Scientist: The target is a phospholipid scramblase from Agaricales fungi, possibly just one domain of it. Its site is a patch of strands and loops toward the start of the chain, and the binder is a nanobody.

Target sequence: MPGYTVVKDAQDNPIALVEWKSPPVIEIRGLLPKQSISSWLRLSSDRSARAMEVRSVRYIWAPHNNSINLHVGDFNRTFLANVSKIQNSIAIQITSDAINQRLLESVIIAAMLLQCGRNID

Starting nanobody: QVQLVESGGGLVQAGGSLRLSCAASESISSFFAMGWFRQAPGPEREFVATILVTFTSTYYRNSVKGRFTISRDNAKNTVYLQMNNMKPEDTAVYYCAAMRSPGSFSPEEYDYWGQGTQVTVSS

The two are predicted to dock like this:
């Protein structure tokens, strides 16, 4: 039986399901239909970045020193979030622009997946 | 007080089809998962299928995969088990069960149980 991870909000309501099969799959309630993690956090051909689509808008996760940055996937590349791994924790800095675009849940879930150490492809 | 009521059991010839229903006394969206177990002569209830009612995922015992389909109708607070291409080894009492918190699909993880409905597959 494959394992799964349930992501819950502060009211203990399930908001996302990750199934750790080959390939791993994700579903986010009201946002992302069930699909492989690699389809949602799509690795670039040169393997340097990952594209993420939320509500038909394209975003990019890219390395920044020892961390990863999220920016809008357009020419302006508006900065939206930074995620770093500190010992046994994940630190997330998120802009008001990202919150206003209703990206908080997507950022938290993607950060967990990108920093968890498991194979997500 | 949660009640689960199974219906749709009966006698079917091998190769035939049968659909079980499980009506819940409250909204099924209040549960994390609902599923079906079966017990043939012997000591243990055997996992058959589960649907994560808060999501779209379904899980099946390997021996029924491709033949059985679990589904739900939120408006009727009901979960279904469509059983196709039935075999004599599917003969059992079928139980509906529900769990409120995420867990494995072993019987002890399910909090509520129906009374069971007999399914008999003749050869």
């Amino acid at each position: 039986m494959p394992g799964y991870t349930v992501v819950k909000d502060a009211q203990d309501n399930p908001i996302a399901l990750v199934e750790w099969k080959s390939p791993p799959v994700i579903e986010i309630r009201g946002l992302l239909p069930k699909q492989s993690i690699s389809s949602w956090l799509r690795l670039s051909s040169d393997r340097s970045a990952r594209a993420m689509e939320v509500r038909s808008v394209r975003y990019i996760w890219a390395p920044h020193n020892n961390s990863i940055n999220l920016h809008v996937g357009d020419f302006n590349r508006t900065f939206l979030a930074n995620v770093s791994k500190i010992q046994n924790s994940i630190a997330i800095q998120i802009t008001s622009d990202a919150i206003n675009q209703r990206l908080l849940e997507s950022v938290i879930i993607a950060a967990m997946l990108l920093q968890c150490g498991r194979n997500i492809d | 007080q949660v009640q689960l009521v199974e219906s749709g059991g009966g006698l079917v010839q091998a190769g035939g089809s049968l659909r079980l229903s499980c009506a819940a006394s409250e909204s099924i969206s209040s549960f994390f998962a609902m599923g079906w177990f079966r017990q043939a002569p012997g000591p243990e209830r055997e996992f058959v299928a589960t649907i994560l009612v808060t999501f779209t995922s379904t899980y099946y015992r390997n021996s029924v995969k491709g033949r059985f389909t679990i589904s739900r109708d939120n408006a009727k607070n009901t979960v279904y088990l469509q059983m196709n291409n039935m075999k004599p080894e599917d003969t059992a009492v079928y139980y509906c069960a529900a769990m409120r918190s995420p867990g494995s699909f072993s019987p002890e993880e399910y909090d509520y149980w129906g009374q069971g409905t007999q399914v008999t597959v003749s050869s």

Colleague: All structures and binding outcomes here are computed predictions, not measurements. Numbering runs sequentially along each chain, without an antibody scheme. Each trial is built on the best design so far, the template, and compared with it.

Scientist: The first trial makes G103N and F105I in the binder's CDR3 loop. The G103 backbone hydrogen-bonds to target Y4, and F105 rests against target M1 and Y4. Is predicted binding stronger or weaker?

Colleague: Much weaker, with no reliable pose. Glycine may allow a backbone shape or close approach that asparagine cannot, but either mutation could be responsible.

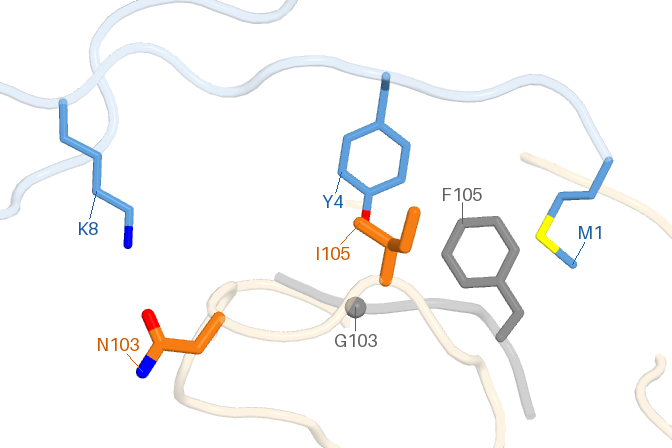
G103N and F105I are laid onto the template's pose near target M1, Y4 and K8, with old side chains gray, new ones orange and target residues blue. The close-ups each come from a single predicted structure, whose polar contacts are dashed; the text goes by what most predictions agree on, which may be fewer bonds.

Scientist: Evaluate G103Y with F105I, which alters the same contacts with target M1 and Y4.

Colleague: Predicted affinity decreases sharply, and the pose is again uncertain. Tyrosine may crowd the loop, though both trials share F105I.

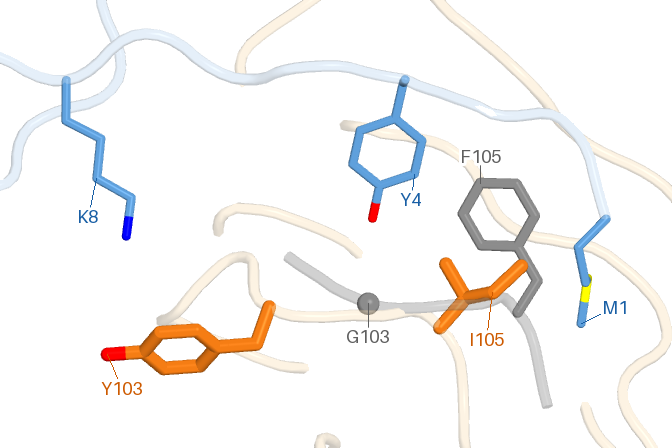
G103Y and F105I are shown with target M1, Y4 and K8.

Scientist: Now take T54H, S104G and F105I. In CDR2, T54 grazes target P14 and R29. S104 has no steady partner, and F105 meets target M1 and Y4. Tell me what these do to affinity.

Colleague: They raise it in the prediction, and this becomes the template. H54 packs against target P14 and R29, G104 brushes M1, and I105 keeps only M1. Binder Y59 gains target P2, binder P102 trades target V6 and K8 for Y4, and binder S57 loses its hydrogen bond to target K34.

Histidine may fill space that threonine leaves open, but no mutation is isolated. Since F105I is tolerated here, replacing G103 looks the likelier cause of the earlier losses.

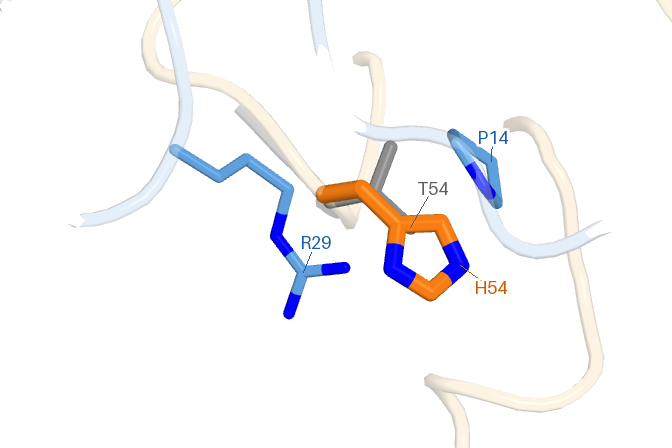
T54H is shown with target P14 and R29.

Scientist: L52 in CDR2 touches target L17. How does L52M change affinity?

Colleague: It probably raises it, according to the prediction, and the template takes M52. Methionine keeps target L17 and also reaches Y4. Its longer, flexible side chain seems suited to bridging these two hydrophobic surfaces.

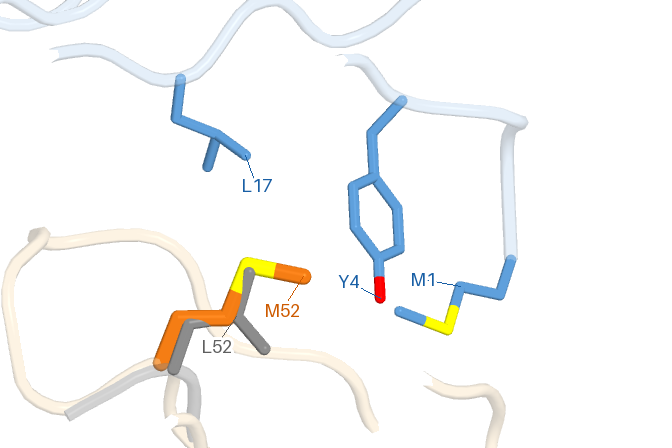
L52M is shown with target M1, Y4 and L17.

Scientist: F32 in CDR1 lies against target Y4 and V6. In CDR2, T56 packs against target E27 and hydrogen-bonds to it through backbone and side chain, while S57 bonds to target E19. What do F32Y, T56A and S57H do to the strength of the complex?

Colleague: They are predicted to weaken it greatly, leaving no dependable pose. Losing both small hydroxyl side chains beside the target's glutamates is a plausible cause, though F32Y may contribute.

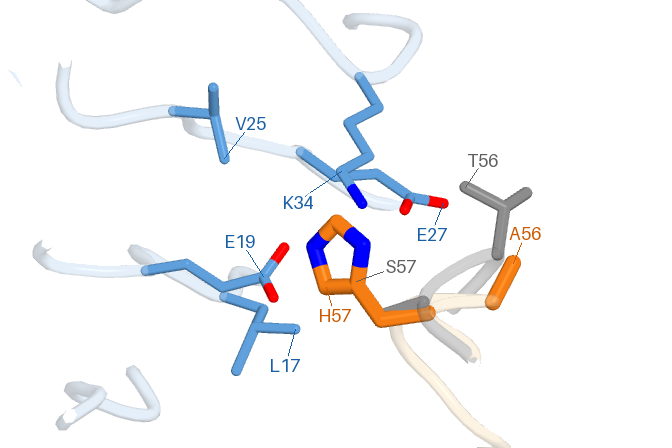
T56A and S57H are laid onto the template's pose near target E19, E27 and K34.

Scientist: T56S and S57L change those same partners of target E27 and E19. Predict which way affinity shifts.

Colleague: Likely far downward, and the binder cannot be placed confidently. Serine keeps a hydroxyl at 56, so suspicion falls on L57, whose side chain cannot hydrogen-bond. Threonine's lost methyl could matter too.

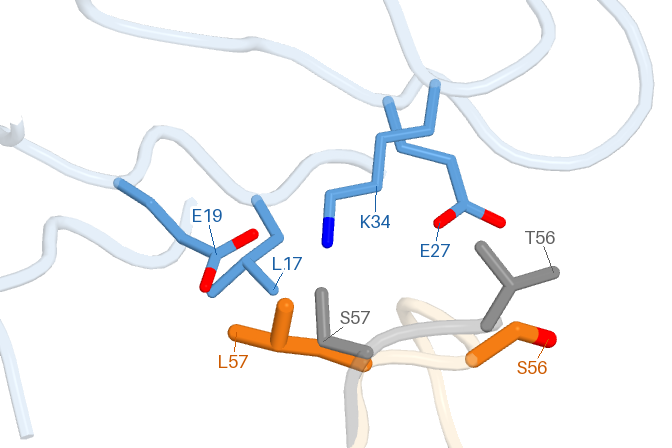
T56S and S57L are laid onto the template's pose near target E19, E27 and K34.

Scientist: Binder F32 contacts target Y4 and V6, and P102 in CDR3 also leans on Y4. With F32L and P102Q, is binding stronger or weaker?

Colleague: Stronger, as modelled, and both enter the template. L32 keeps only target V6, while Q102 packs against Y4 and hydrogen-bonds to its backbone. Binder S57 regains its bond to target K34, and binder Y59 adds packing against target E19. Glutamine's amide offers a bond that proline cannot, which may explain the gain, though leucine's share is unknown.

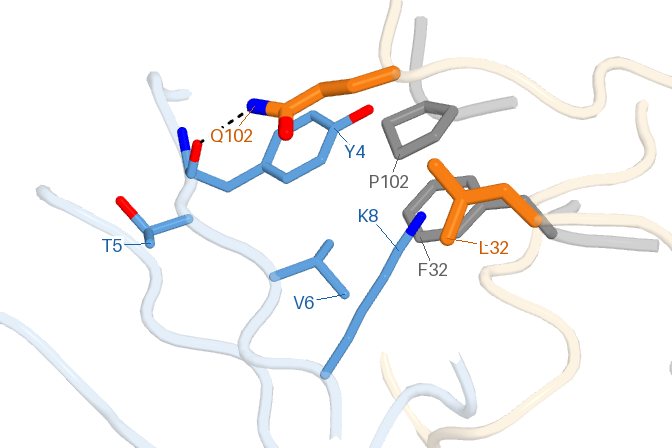
F32L and P102Q are shown with target Y4, T5, V6 and K8.

Scientist: Binder H54 sits against target P14 and R29, and S57 bonds to target E19 and K34. Y59 in CDR2 touches target M1, P2 and E19, hydrogen-bonding to the last. Evaluate H54K, S57G and Y59F.

Colleague: Computed affinity decreases greatly. K54 keeps both contacts but brings a positive charge near target R29. G57 only skims its partners, and F59 meets target Y4 and E19 without a hydrogen bond. Binder Q102 loses Y4, although G104 gains a backbone bond to it and L32 reaches target P14. Repulsion and lost hydrogen bonds probably outweigh those additions.

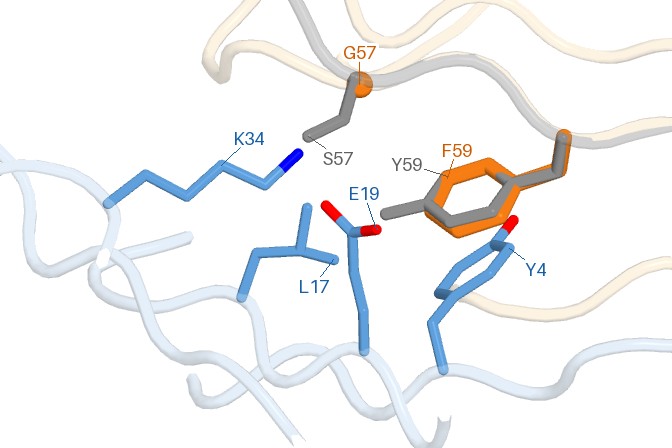
S57G and Y59F are shown near target Y4, E19 and K34, with the template laid onto the new pose.

Scientist: Binder L32 touches target V6, and G104 just brushes target M1. Tell me what L32H and G104Y do to affinity.

Colleague: They lower predicted affinity steeply, and no clear pose emerges. Polar histidine may suit valine poorly, or tyrosine may be too bulky for the loop.

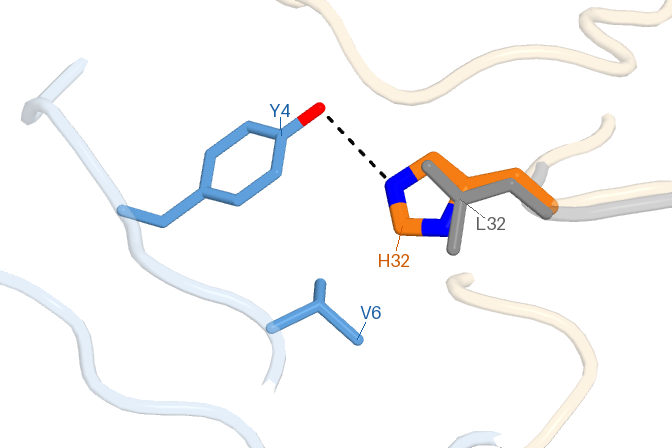
L32H is shown with target Y4 and V6.

Scientist: Binder M52 spans target Y4 and L17, Q102 holds Y4, and G104 grazes target M1. How do M52L, Q102P and G104T change affinity?

Colleague: They are expected to lower it a great deal. L52 reaches only target L17, P102 scarcely meets Y4 and K8, and T104 finds no lasting partner. The two reversions loosen the hold on target Y4, which likely contributes.

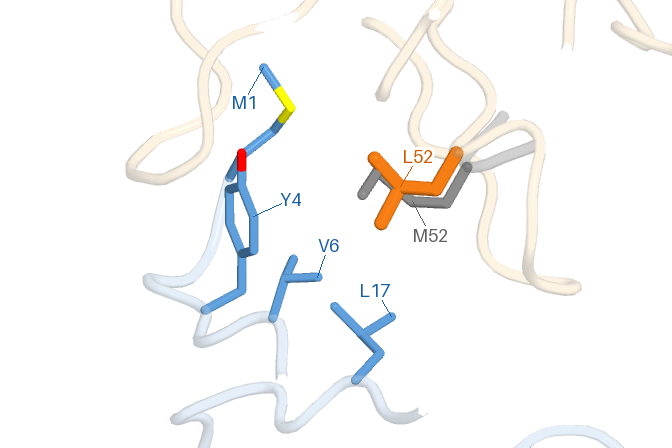
M52L is shown with target M1, Y4, V6 and L17.

Scientist: F55 in CDR2 nestles among target P14, I15, A16, L17, E27 and R29. What does F55S do to the complex?

Colleague: It severely weakens the modelled complex, leaving the pose unresolved. This single mutation suggests that the ring is an anchor, covering a largely nonpolar patch that small, polar serine cannot.

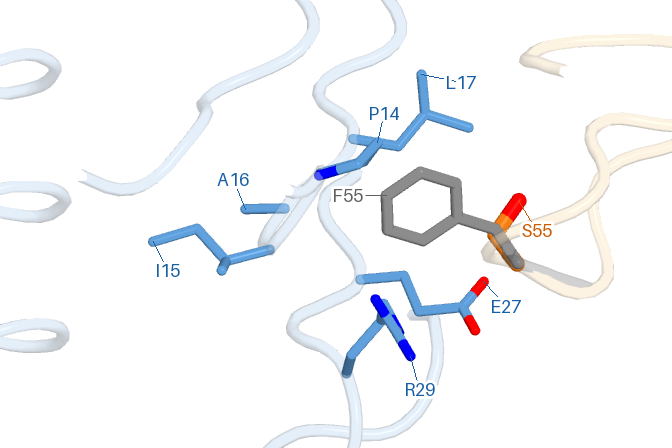
F55S is laid onto the template's pose among target P14, I15, A16, L17, E27 and R29.

Scientist: Binder Y59 lies against target M1, P2 and E19 and bonds to E19. Predict the direction for Y59F alone.

Colleague: Downward, with a large predicted drop. F59 touches target M1, Y4 and E19, and binder F47 picks up M1, but the hydrogen bond at 59 is gone. Binder S57 also loses target K34, and Q102 loses target Y4. The tyrosine hydroxyl may therefore help align the wider interface.

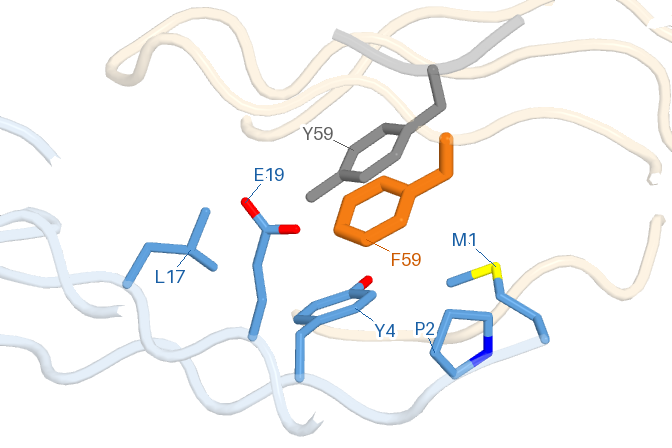
Y59F is shown with target M1, P2, Y4 and E19.

Scientist: Y59P replaces that same partner of target M1, P2 and E19. Stronger or weaker?

Colleague: Weaker, in the prediction. P59 touches only target Y4, and binder S57 and Q102 suffer the same losses, while L32 gains target P14 and I105 gains Y4. The missing bond to target E19 again seems relevant, but the contacts don't clearly explain why proline costs less than phenylalanine.

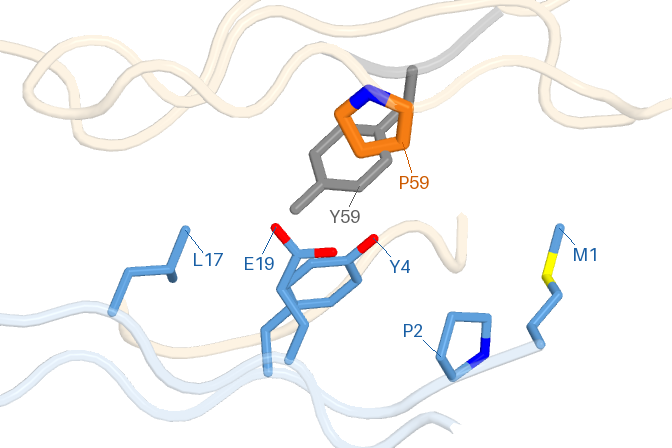
Y59P is shown with target M1, P2, Y4 and E19.

Scientist: Binder F55 covers target P14 through L17, plus E27 and R29, and S57 bonds to target E19 and K34. Evaluate F55W with S57H.

Colleague: Predicted affinity falls heavily, with no trustworthy pose. Both side chains grow, so crowding at either position could be the cause.

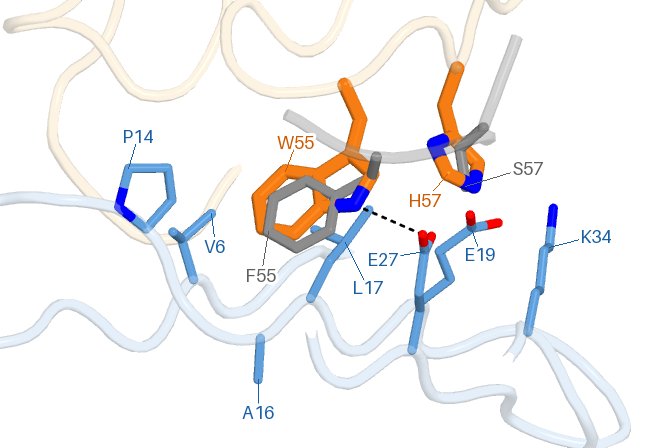
F55W and S57H are shown with target P14, L17, E19, E27 and K34.

Scientist: Binder F55 covers that patch, while T56 bonds to target E27 and Y59 to target E19. Tell me what F55Y, T56E and Y59F do to affinity.

Colleague: They lower computed affinity greatly, and the placement is uncertain. Y59F is costly even alone, and E56 may repel target E27, so this says little about tyrosine at 55.

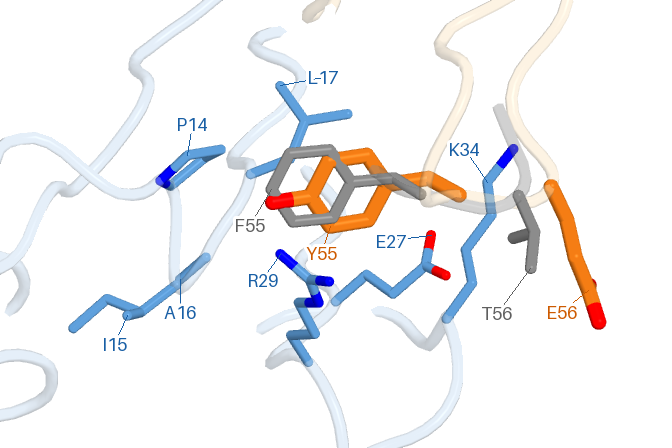
F55Y and T56E are shown with target P14, L17, E27 and R29.

Scientist: How do F55L and S57R change affinity? They replace the ring on that patch and the serine bonded to target E19 and K34.

Colleague: The prediction is a steep drop, without a settled pose. Leucine may underfill the patch, while arginine may be too long or be repelled by target K34.

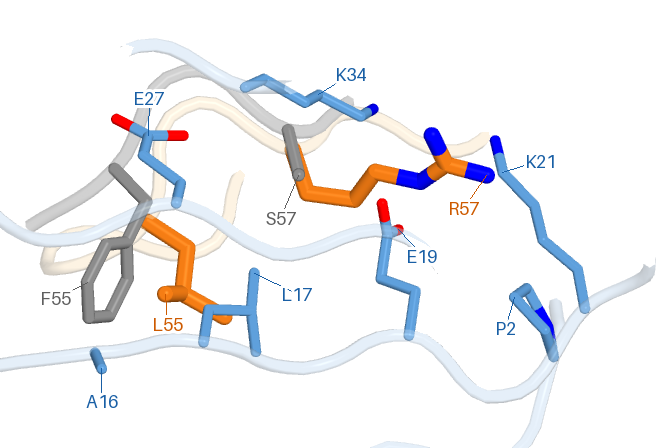
F55L and S57R are laid onto the template's pose near target L17, E19, E27 and K34.

Scientist: Which design is best overall?

Colleague: The template carrying F32L, L52M, T54H, P102Q, S104G and F105I. It is predicted to bind far better than the start, with a confidently modelled interface.

Final nanobody: QVQLVESGGGLVQAGGSLRLSCAASESISSFLAMGWFRQAPGPEREFVATIMVHFTSTYYRNSVKGRFTISRDNAKNTVYLQMNNMKPEDTAVYYCAAMRSQGGISPEEYDYWGQGTQVTVSS

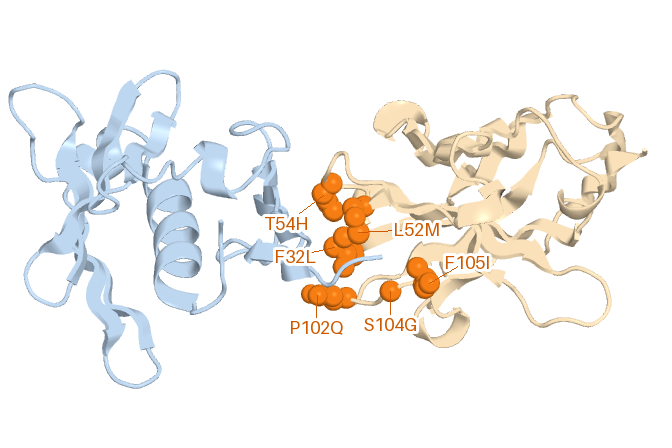
The final complex shows the target in pale blue and the binder in pale orange, with side chains that differ from the start as orange spheres.

Scientist: So what does this target want from a binder?

Colleague: The predictions favor a CDR2 that combines hydrophobic packing with well-placed hydroxyls. Single mutations give the clearest support: the F55 ring on the patch around target P14 to L17, flexible M52 bridging target Y4 and L17, and the Y59 hydroxyl bonded to target E19.

Combined mutations suggest keeping small hydroxyl residues at 56 and 57 for target E27, E19 and K34, histidine at 54 beside target P14 and R29, and nonpolar L32 against target V6. In CDR3, they favor Q102 and G103 hydrogen-bonding to target Y4, with small G104 and hydrophobic I105 near target M1.

The predictions argue against a small polar residue at 55 or losing the hydroxyl at 59. More tentatively, they disfavor bulk at 57, 103 or 104, positive charge beside target R29, and negative charge beside target E27.